A phenylalanine sits partway along a strand of Hcp, the tube protein of the type VI secretion system, here from Rhodobacterales. That strand and the hydrophobic patch beside it are the site for a 93-residue minibinder. All structures and binding effects here are computed predictions and may be mistaken.

The target: MATALYMKLDGVEGECVVEGYEGWVDLESMSFAGSQSVTIGTGRGGGSGKVSMGDVMFTKICDKCSTDLVRKLALGQHYATVDIHATKATGDKPLPYFTIKLTHAMVSSMSFGGAGGNDVMTESGSLAYRQIDVEYKIQNEDGTETGTTTAGYNVATGAGI

The starting binder: DKIYEEVKKEFDKVIKGLSKKTRKKQRKALKKRLKKLKKAKGKPVPMPFIVKNEDDMKIAFASLVAMNKYFKEALKNPDLPFSAEFQLTILKN

The predicted pose of the binder on its target:
């Protein structure tokens, strides 16, 4: 069904009023990218592997958190954590089905959309991090969680946990 | 063929809750992706995933798990070229 995206910047209050996500930031989108490759070694069996994980990117409508994001960018400061939840609608509060936790997150870019005036204040940003934890949640059809993830992936240093 | 079966095992574990029609379609897409990886002979293969709902996420995650398995096998076998560029985009819907 419909997906809603919420972001929590540690120590910062956002404008979201949705039950379960009060004080979070509403996101319009998020993305991240990575690459994996094997370089074949000369004259020997097997190869060497490379893994690269990119910054997490997001788009949002301008809100009161925008000032803090720009401040962190300008001063080179970090958030202890940034959480992003992708949720599905229920008959009650939203349920997360996919979550990202960034540890030691730094703002690597911010840009403001439109003509920079009284347009709809859409902005884009990117977050670098020391650690990214990604969790896919399995939920029963009645809305209860099984309490287990089918697969978890910790991308710190390119190794699984 | 042997690599496909190993990768398919991991893929199938994640897509188990999807409809039979969707699983069949996604297995075909997986097989086609593996052919692309072999034909590319180590050149980067882009793998964009756009997620608008939970089922899209399940497909994207299954694909990532499958490709991680392929990567691990390619580390062991010089006859399995591998280079992939993943992008996951989640859209409010």
């Amino acid at each position: 069904m419909a997906t809603a995206l919420y972001m929590k910047l540690d120590g910062v209050e956002g404008e979201c009023v949705v039950e379960g996500y009060e004080g979070w930031v509403d996101l319009e989108s998020m993305s991240f990218a990575g690459s994996q490759s094997v370089t074949i070694g000369t004259g020997r069996g097997g190869g060497s592997g490379k893994v690269s994980m990119g910054d997490v990117m997001f788009t949002k409508i301008c809100d009161k958190c925008s000032t803090d994001l720009v401040r962190k960018l300008a001063l080179g400061q970090h958030y202890a954590t940034v959480d992003i939840h992708a949720t599905k609608a229920t008959g009650d509060k939203p349920l997360p089905y996919f979550t990202i936790k960034l540890t030691h997150a730094m703002v690597s870019s911010m840009s403001f959309g439109g003509a920079g005036g009284n347009d709809v204040m859409t902005e884009s940003g990117s977050l670098a991090y020391r650690q990214i934890d990604v969790e896919y949640k399995i939920q029963n059809e009645d809305g209860t969680e099984t309490g287990t993830t089918t697969a978890g992936y910790n991308v710190a240093t390119g190794a699984g946990i | 063929d042997k690599i496909y079966e190993e990768v398919k095992k991991e893929f199938d574990k994640v897509i188990k809750g999807l409809s039979k029609k969707t699983r069949k379609k996604q297995r075909k897409a997986l097989k086609k992706r593996l052919k692309k990886l072999k034909k590319a002979k180590g050149k980067p293969v882009p793998m964009p995933f756009i997620v608008k709902n939970e089922d899209d996420m399940k497909i994207a995650f299954a694909s990532l798990v499958a490709m991680n398995k392929y990567f691990k096998e390619a580390l062991k076998n010089p006859d399995l070229p591998f280079s992939a560029e993943f992008q996951l985009t989640i859209l409010k819907n």

The binder's second strand pairs with the target's backbone from Glu28 to Val38, passing that phenylalanine, Phe32. Its third helix lies alongside, reaching from the target's Tyr97 and Tyr136 to Val38. Each trial changes the best design so far, called the reference, and substitutions always refer to the binder.

What does Leu88Trp do in the middle of the binder's strand? The leucine makes a backbone hydrogen bond with the target's Phe32 and rests against Phe32 and Phe98. The predicted effect is neutral. Tryptophan keeps those contacts, while the binder's Thr89 and Ile90 lose the target's Ser31 and Ala86, respectively, so the bulk seems tolerated but unrewarded.

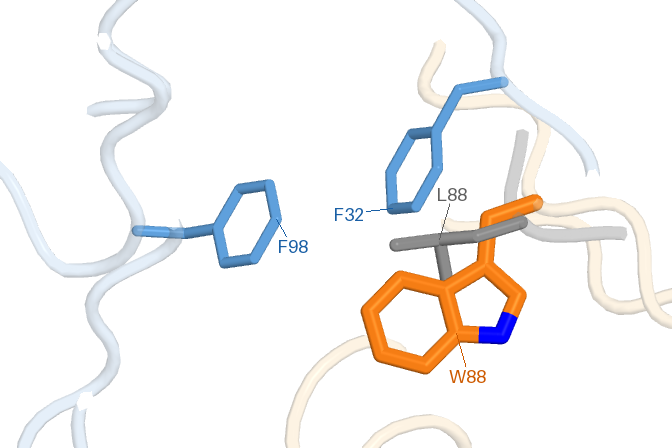
Leu88Trp beside Phe32 and Phe98, with the old side chain gray, the new one orange and target residues blue. Dashes in these pictures mark polar contacts in a single prediction; the description keeps to bonds found in a majority of the models.

How does Glu54Pro + Lys58Leu + Ser83Pro fare? On the helix, Glu54 forms a salt bridge with the target's Lys88 and touches Tyr97, and Lys58 lies against Tyr136. On the strand, Ser83 meets the target's Ser37. The trio is expected to hurt badly, and no reliable binding arrangement emerges. Proline lacks an amide hydrogen and can disrupt helices and strands, but the blame cannot be apportioned.

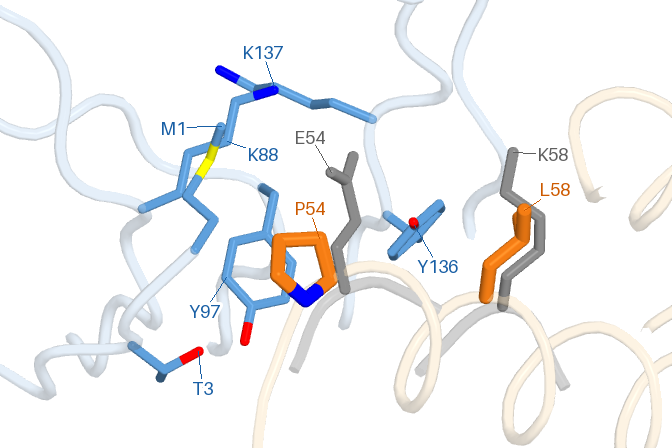
Glu54Pro and Lys58Leu near the target's Lys88, Tyr97 and Tyr136.

What about Asn53Leu + Met57Ile + Leu91Tyr? Met57 lies against the target's Tyr97, Phe98 and Tyr136, whereas Asn53 only grazes the region around Thr3, and Leu91 that around Ser29. This variant underperforms in silico. Tyr91 settles against Ser29 and the binder's Phe86 shifts its contacts, but Ile57 misses Tyr136. The shorter, branched side chain may not span the aromatic cluster, though it is not tested alone.

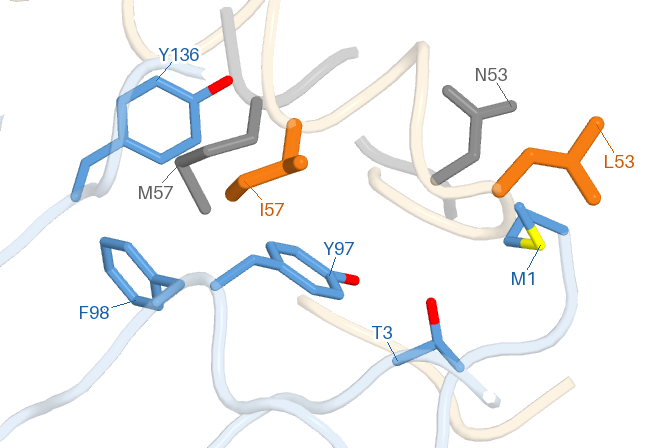
Met57Ile and Asn53Leu with the target's Thr3, Tyr97, Phe98 and Tyr136.

What happens with Lys58Val by itself? The lysine's contact is with the target's Tyr136. The substitution is predicted to destabilize the complex severely. Valine still touches Tyr136, so the contacts don't explain this. Lysine's length or charge may matter, which would also fit the earlier variant containing Leu58.

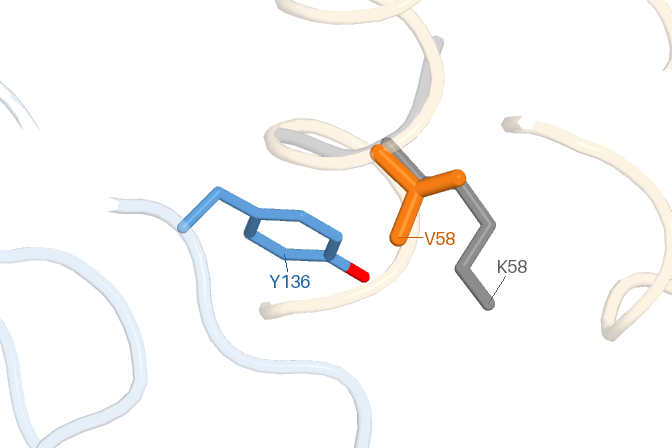
Lys58Val next to the target's Tyr136.

How does the binder respond to Ala74Lys + Glu85Ser + Leu88Ala? Ala74 sits against the target's Val38, Glu85 brushes Gly34 and Ser35, and Leu88 covers Phe32 and Phe98. The variant underperforms drastically in silico, with no dependable docked structure. Alanine could leave the phenylalanines uncovered, or lysine could crowd Val38.

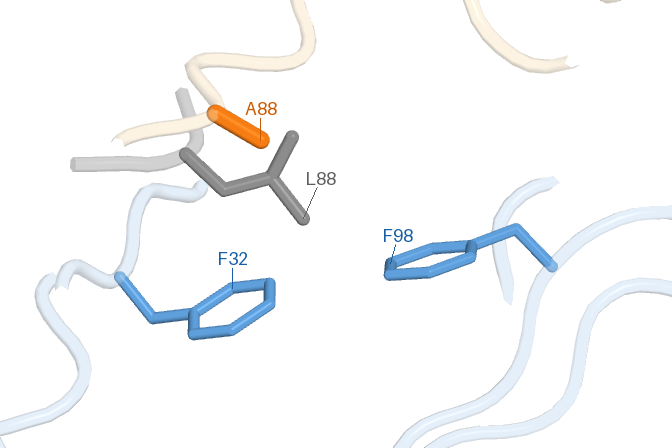
Leu88Ala facing the target's Phe32 and Phe98.

What comes of Leu75Pro + Ala84Gly + Leu88Met? Leu75 touches the target's Val38, Ala84 pairs with the backbone of Gln36, and Leu88 again faces the phenylalanines. A large destabilization is predicted. The strand's hydrogen bonds survive and Pro75 adds the target's Gly47, but Met88 misses Phe98, and the binder's Phe82 and Phe86 slip off Gln36. Proline in the helix and flexible glycine in the strand plausibly loosen this end of the interface.

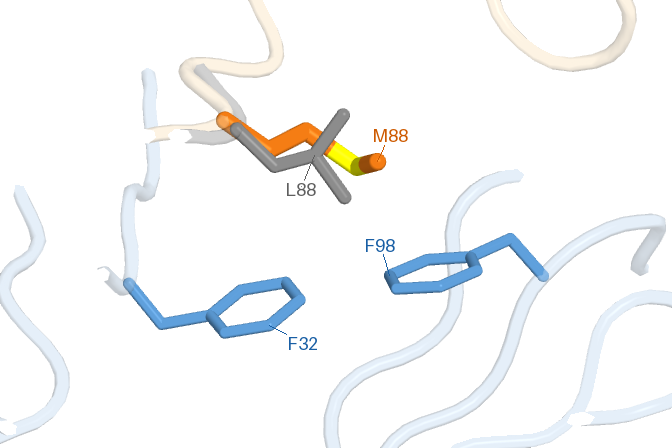
Leu88Met beside the target's Phe32 and Phe98.

Does a single hydroxyl matter, as in Phe71Tyr? This helix residue lies across the target's Gln36, Ser37, Val38, Gly49 and Val51. The substitution is expected to help, and the variant becomes the reference. Tyrosine keeps Gln36, Val38 and Gly49 but loses the others, while the binder's Leu75 gains a backbone hydrogen bond with the target's Gly47. A more polar ring may suit this glycine- and serine-rich surface, although no hydrogen bond from the hydroxyl appears.

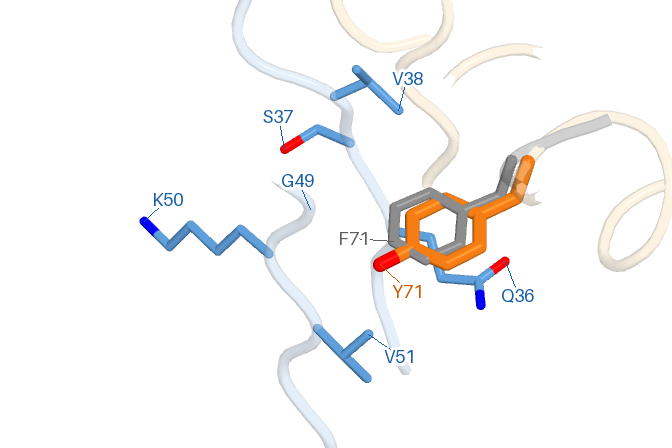
Phe71Tyr among the target's Gln36, Ser37, Val38, Gly49 and Val51.

Where does Lys16Pro + Phe86Trp + Gln87Glu lead? Lys16, in the first helix, has no persistent target contact. Phe86 sits on the target's Gly34 and pairs with its backbone, and Gln87 touches Ala33. The variant ties with the reference in silico. Trp86 spreads over the target's Phe32, Ala33, Gly34 and Met53, and Glu87 keeps Ala33. Either the wider coverage adds little or the other substitutions offset it.

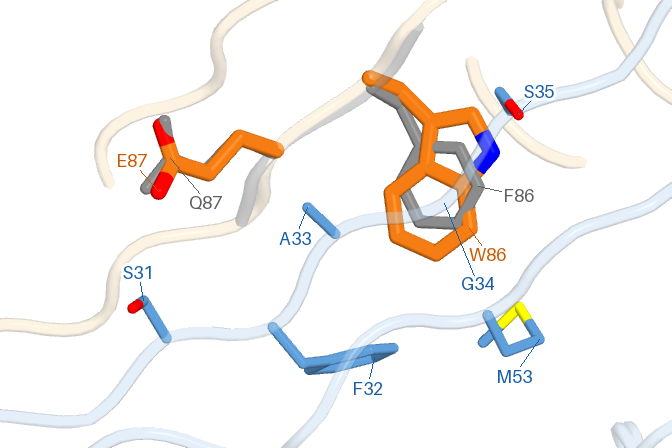
Phe86Trp and Gln87Glu over the target's Phe32, Ala33, Gly34 and Met53.

And Lys16Pro alone, at that position with no lasting hold on the target? It is expected neither to help nor to hurt. Proline makes no regular contact either, so it probably was not masking a gain in the previous trial.

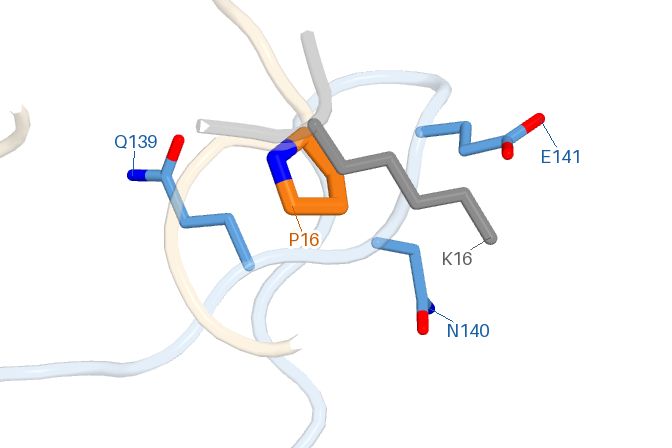
Lys16Pro with the target's Gln139, Asn140 and Glu141.

Does branching matter, as in Leu88Ile? Leucine touches the target's Phe32 and Phe98. Predicted stability is about unchanged. Isoleucine keeps Phe32 and the backbone hydrogen bond but gives up Phe98, and the binder's Phe61 loses the target's Thr149. Reaching Phe98 from this position appears to be optional.

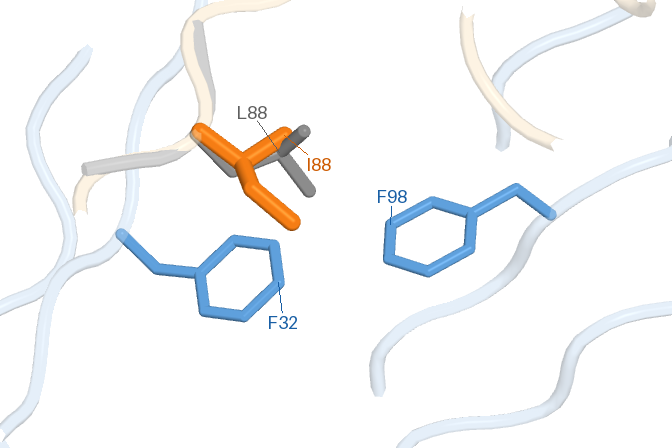
Leu88Ile against the target's Phe32 and Phe98.

What does Phe86Ser do where a ring lies over the target's Gly34? It is expected to hurt greatly. The backbone hydrogen bond remains, but the packing on Gly34 disappears. On the helix, Lys58 loses the target's Tyr136 and Phe61 gains Phe98. Glycine has no side chain, so it probably leaves a hollow that phenylalanine or tryptophan can fill and serine cannot.

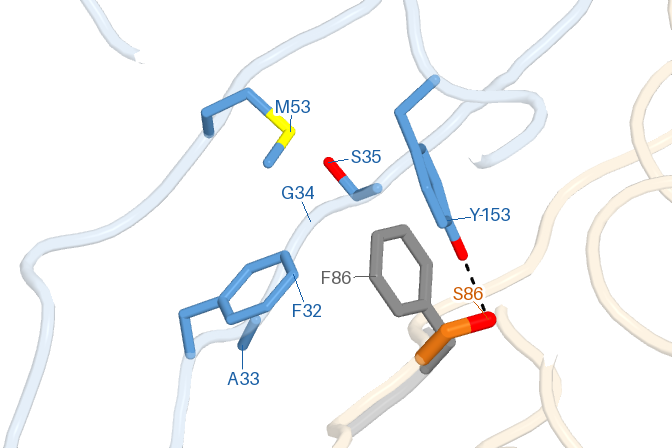
Phe86Ser near the target's Phe32, Gly34 and Met53.

How about Asn53Trp + Thr89Ser + Asn93Ile? Asn53 skims the target's Met1, Thr3 and Tyr97, Thr89 touches Ser31, and Asn93 pairs with the backbone of Thr3. The set is predicted to destabilize the complex sharply, leaving no trustworthy model of the bound state. Tryptophan might crowd the target's N-terminus, and serine favors strands less than threonine, but both explanations are guesses.

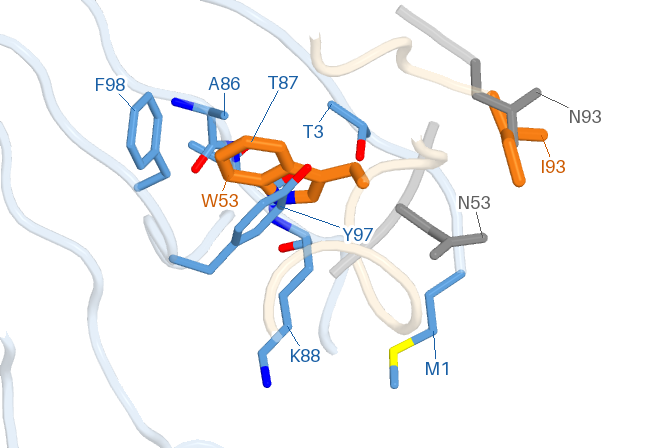
Asn53Trp and Asn93Ile, laid onto the earlier design's pose, near the target's Met1, Thr3 and Tyr97.

What happens with Ala84Val + Phe86Trp + Leu88Ile, all on one face of the strand? The old residues pair with the target's Gln36, Gly34 and Phe32, respectively, and Leu88 also touches Phe98. The combination outperforms the reference in silico and replaces it. The pairing holds, Trp86 covers Phe32, Ala33, Gly34 and Met53, and Ile88 keeps Phe32 without Phe98. The binder's Tyr71 regains the target's Ser37 and Val51. Valine and isoleucine favor strands and may steady the larger ring. However, Trp86 and Ile88 each appeared in neutral trials and Val84 is never isolated, so the credit belongs to the set.

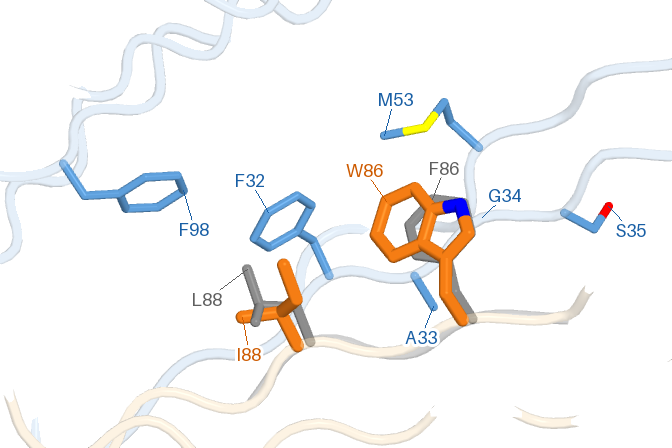
Phe86Trp and Leu88Ile with the target's Phe32, Gly34, Met53 and Phe98.

What is the effect of Glu54Lys + Gln87Arg + Ile90Leu? Glu54 has its salt bridge with the target's Lys88, Gln87 touches Ala33, and Ile90 nestles among Leu5, Met30, Ala86 and Phe98. In silico, the result is a draw. Lys54 puts a like charge near Lys88 but hydrogen-bonds to Gln139, Arg87 hydrogen-bonds to Ser31, and Leu90 trades Ala86 for Phe32. Gains may cancel losses, and the salt bridge seems dispensable in this setting.

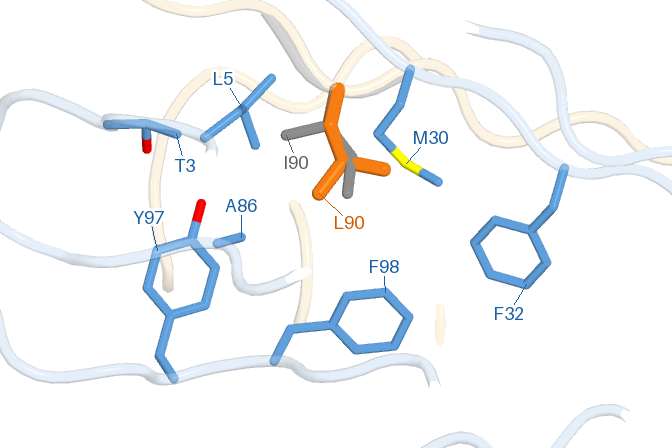
Ile90Leu among the target's Leu5, Met30, Phe32, Ala86 and Phe98.

How does Val84Ala + Trp86Phe + Ile88Met compare? These positions pair with the target's Gln36, Gly34 and Phe32, with Trp86 extending to Met53. The change is expected to hurt. Met88 still touches Phe32, but Phe86 packs against Gln36 in place of the tryptophan's broad patch, and the binder's Ile90 loses the target's Ala86. This supports the value of the three strand residues together.

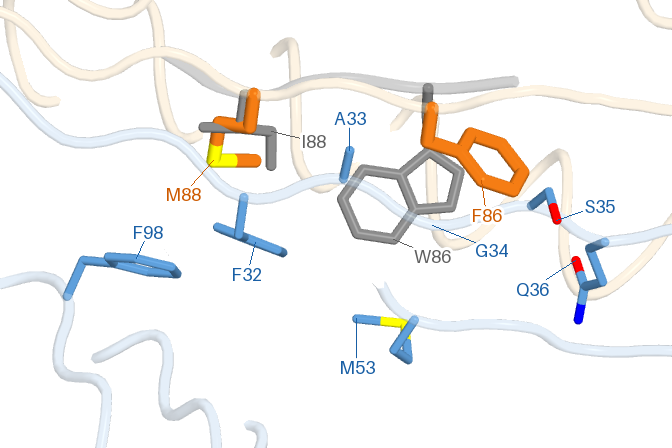
Trp86Phe and Ile88Met along the target's strand from Phe32 to Gln36.

What does Met57Tyr bring to the target's aromatic cluster? Methionine touches Tyr97, Phe98 and Tyr136. No real change in stability is predicted. Tyrosine reaches the same residues, and the binder's Phe82 adds packing on the target's Val38. Since the earlier Ile57 fell short of Tyr136, reach may matter more than aromaticity.

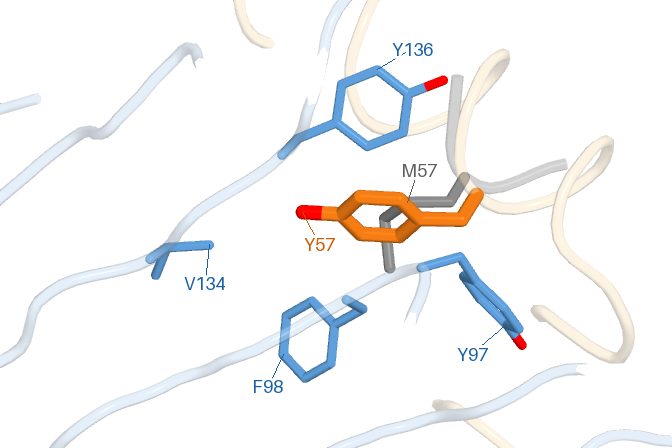
Met57Tyr beside the target's Tyr97, Phe98 and Tyr136.

How do the charges of Lys58Glu + Gln87Lys + Ile90Arg fit? Lys58 rests on the target's Tyr136, Gln87 on Ala33, and Ile90 in the pocket around Leu5 and Met30. The variant underperforms by a wide margin in silico, and its placement on the target is uncertain. Burying arginine in a hydrophobic pocket is likely costly, but losing Lys58 could also account for the drop.

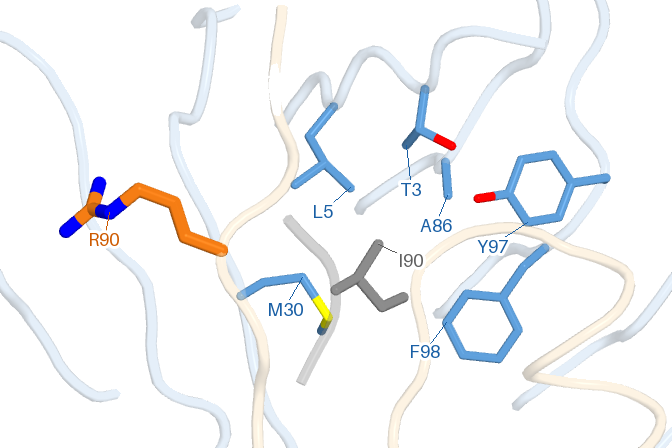
Ile90Arg, laid onto the earlier design's pose, among the target's Leu5, Met30, Ala86 and Phe98.

The best design overall carries Phe71Tyr + Ala84Val + Phe86Trp + Leu88Ile. It far outperforms the start in silico, with a confidently modelled interface.

Its sequence: DKIYEEVKKEFDKVIKGLSKKTRKKQRKALKKRLKKLKKAKGKPVPMPFIVKNEDDMKIAFASLVAMNKYYKEALKNPDLPFSVEWQITILKN

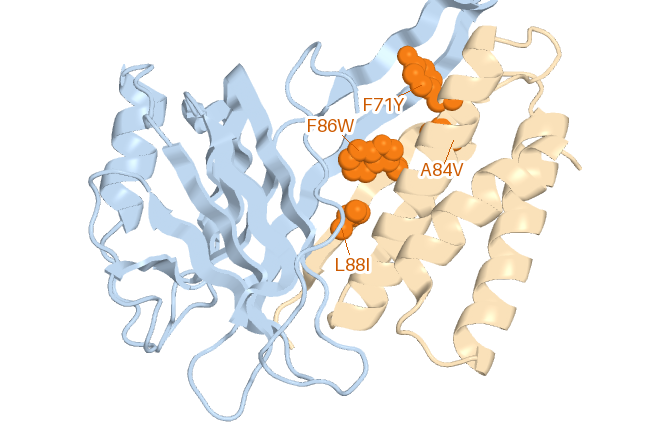
The final complex, with the target pale blue, the binder pale orange and the changed side chains as orange spheres.

The predictions favor a binder strand that pairs with the target from Glu28 to Val38 and presents a hydrophobic face. Binder position 86 wants a large aromatic over the target's Gly34, ideally tryptophan accompanied by Val84 and Ile88. Position 88 accepts leucine, isoleucine or tryptophan against Phe32, and position 90 suits isoleucine or leucine in the pocket by Leu5 and Met30.

On the binder's helix, they favor tyrosine at 71 near the target's Val38, methionine or tyrosine at 57 to span the aromatic cluster, and lysine at 58 against Tyr136. The clearest things to avoid are serine at 86 and valine at 58. Evidence from combined substitutions also argues against proline or glycine in the interface helix and strand, alanine at 88, and a buried charge at 90.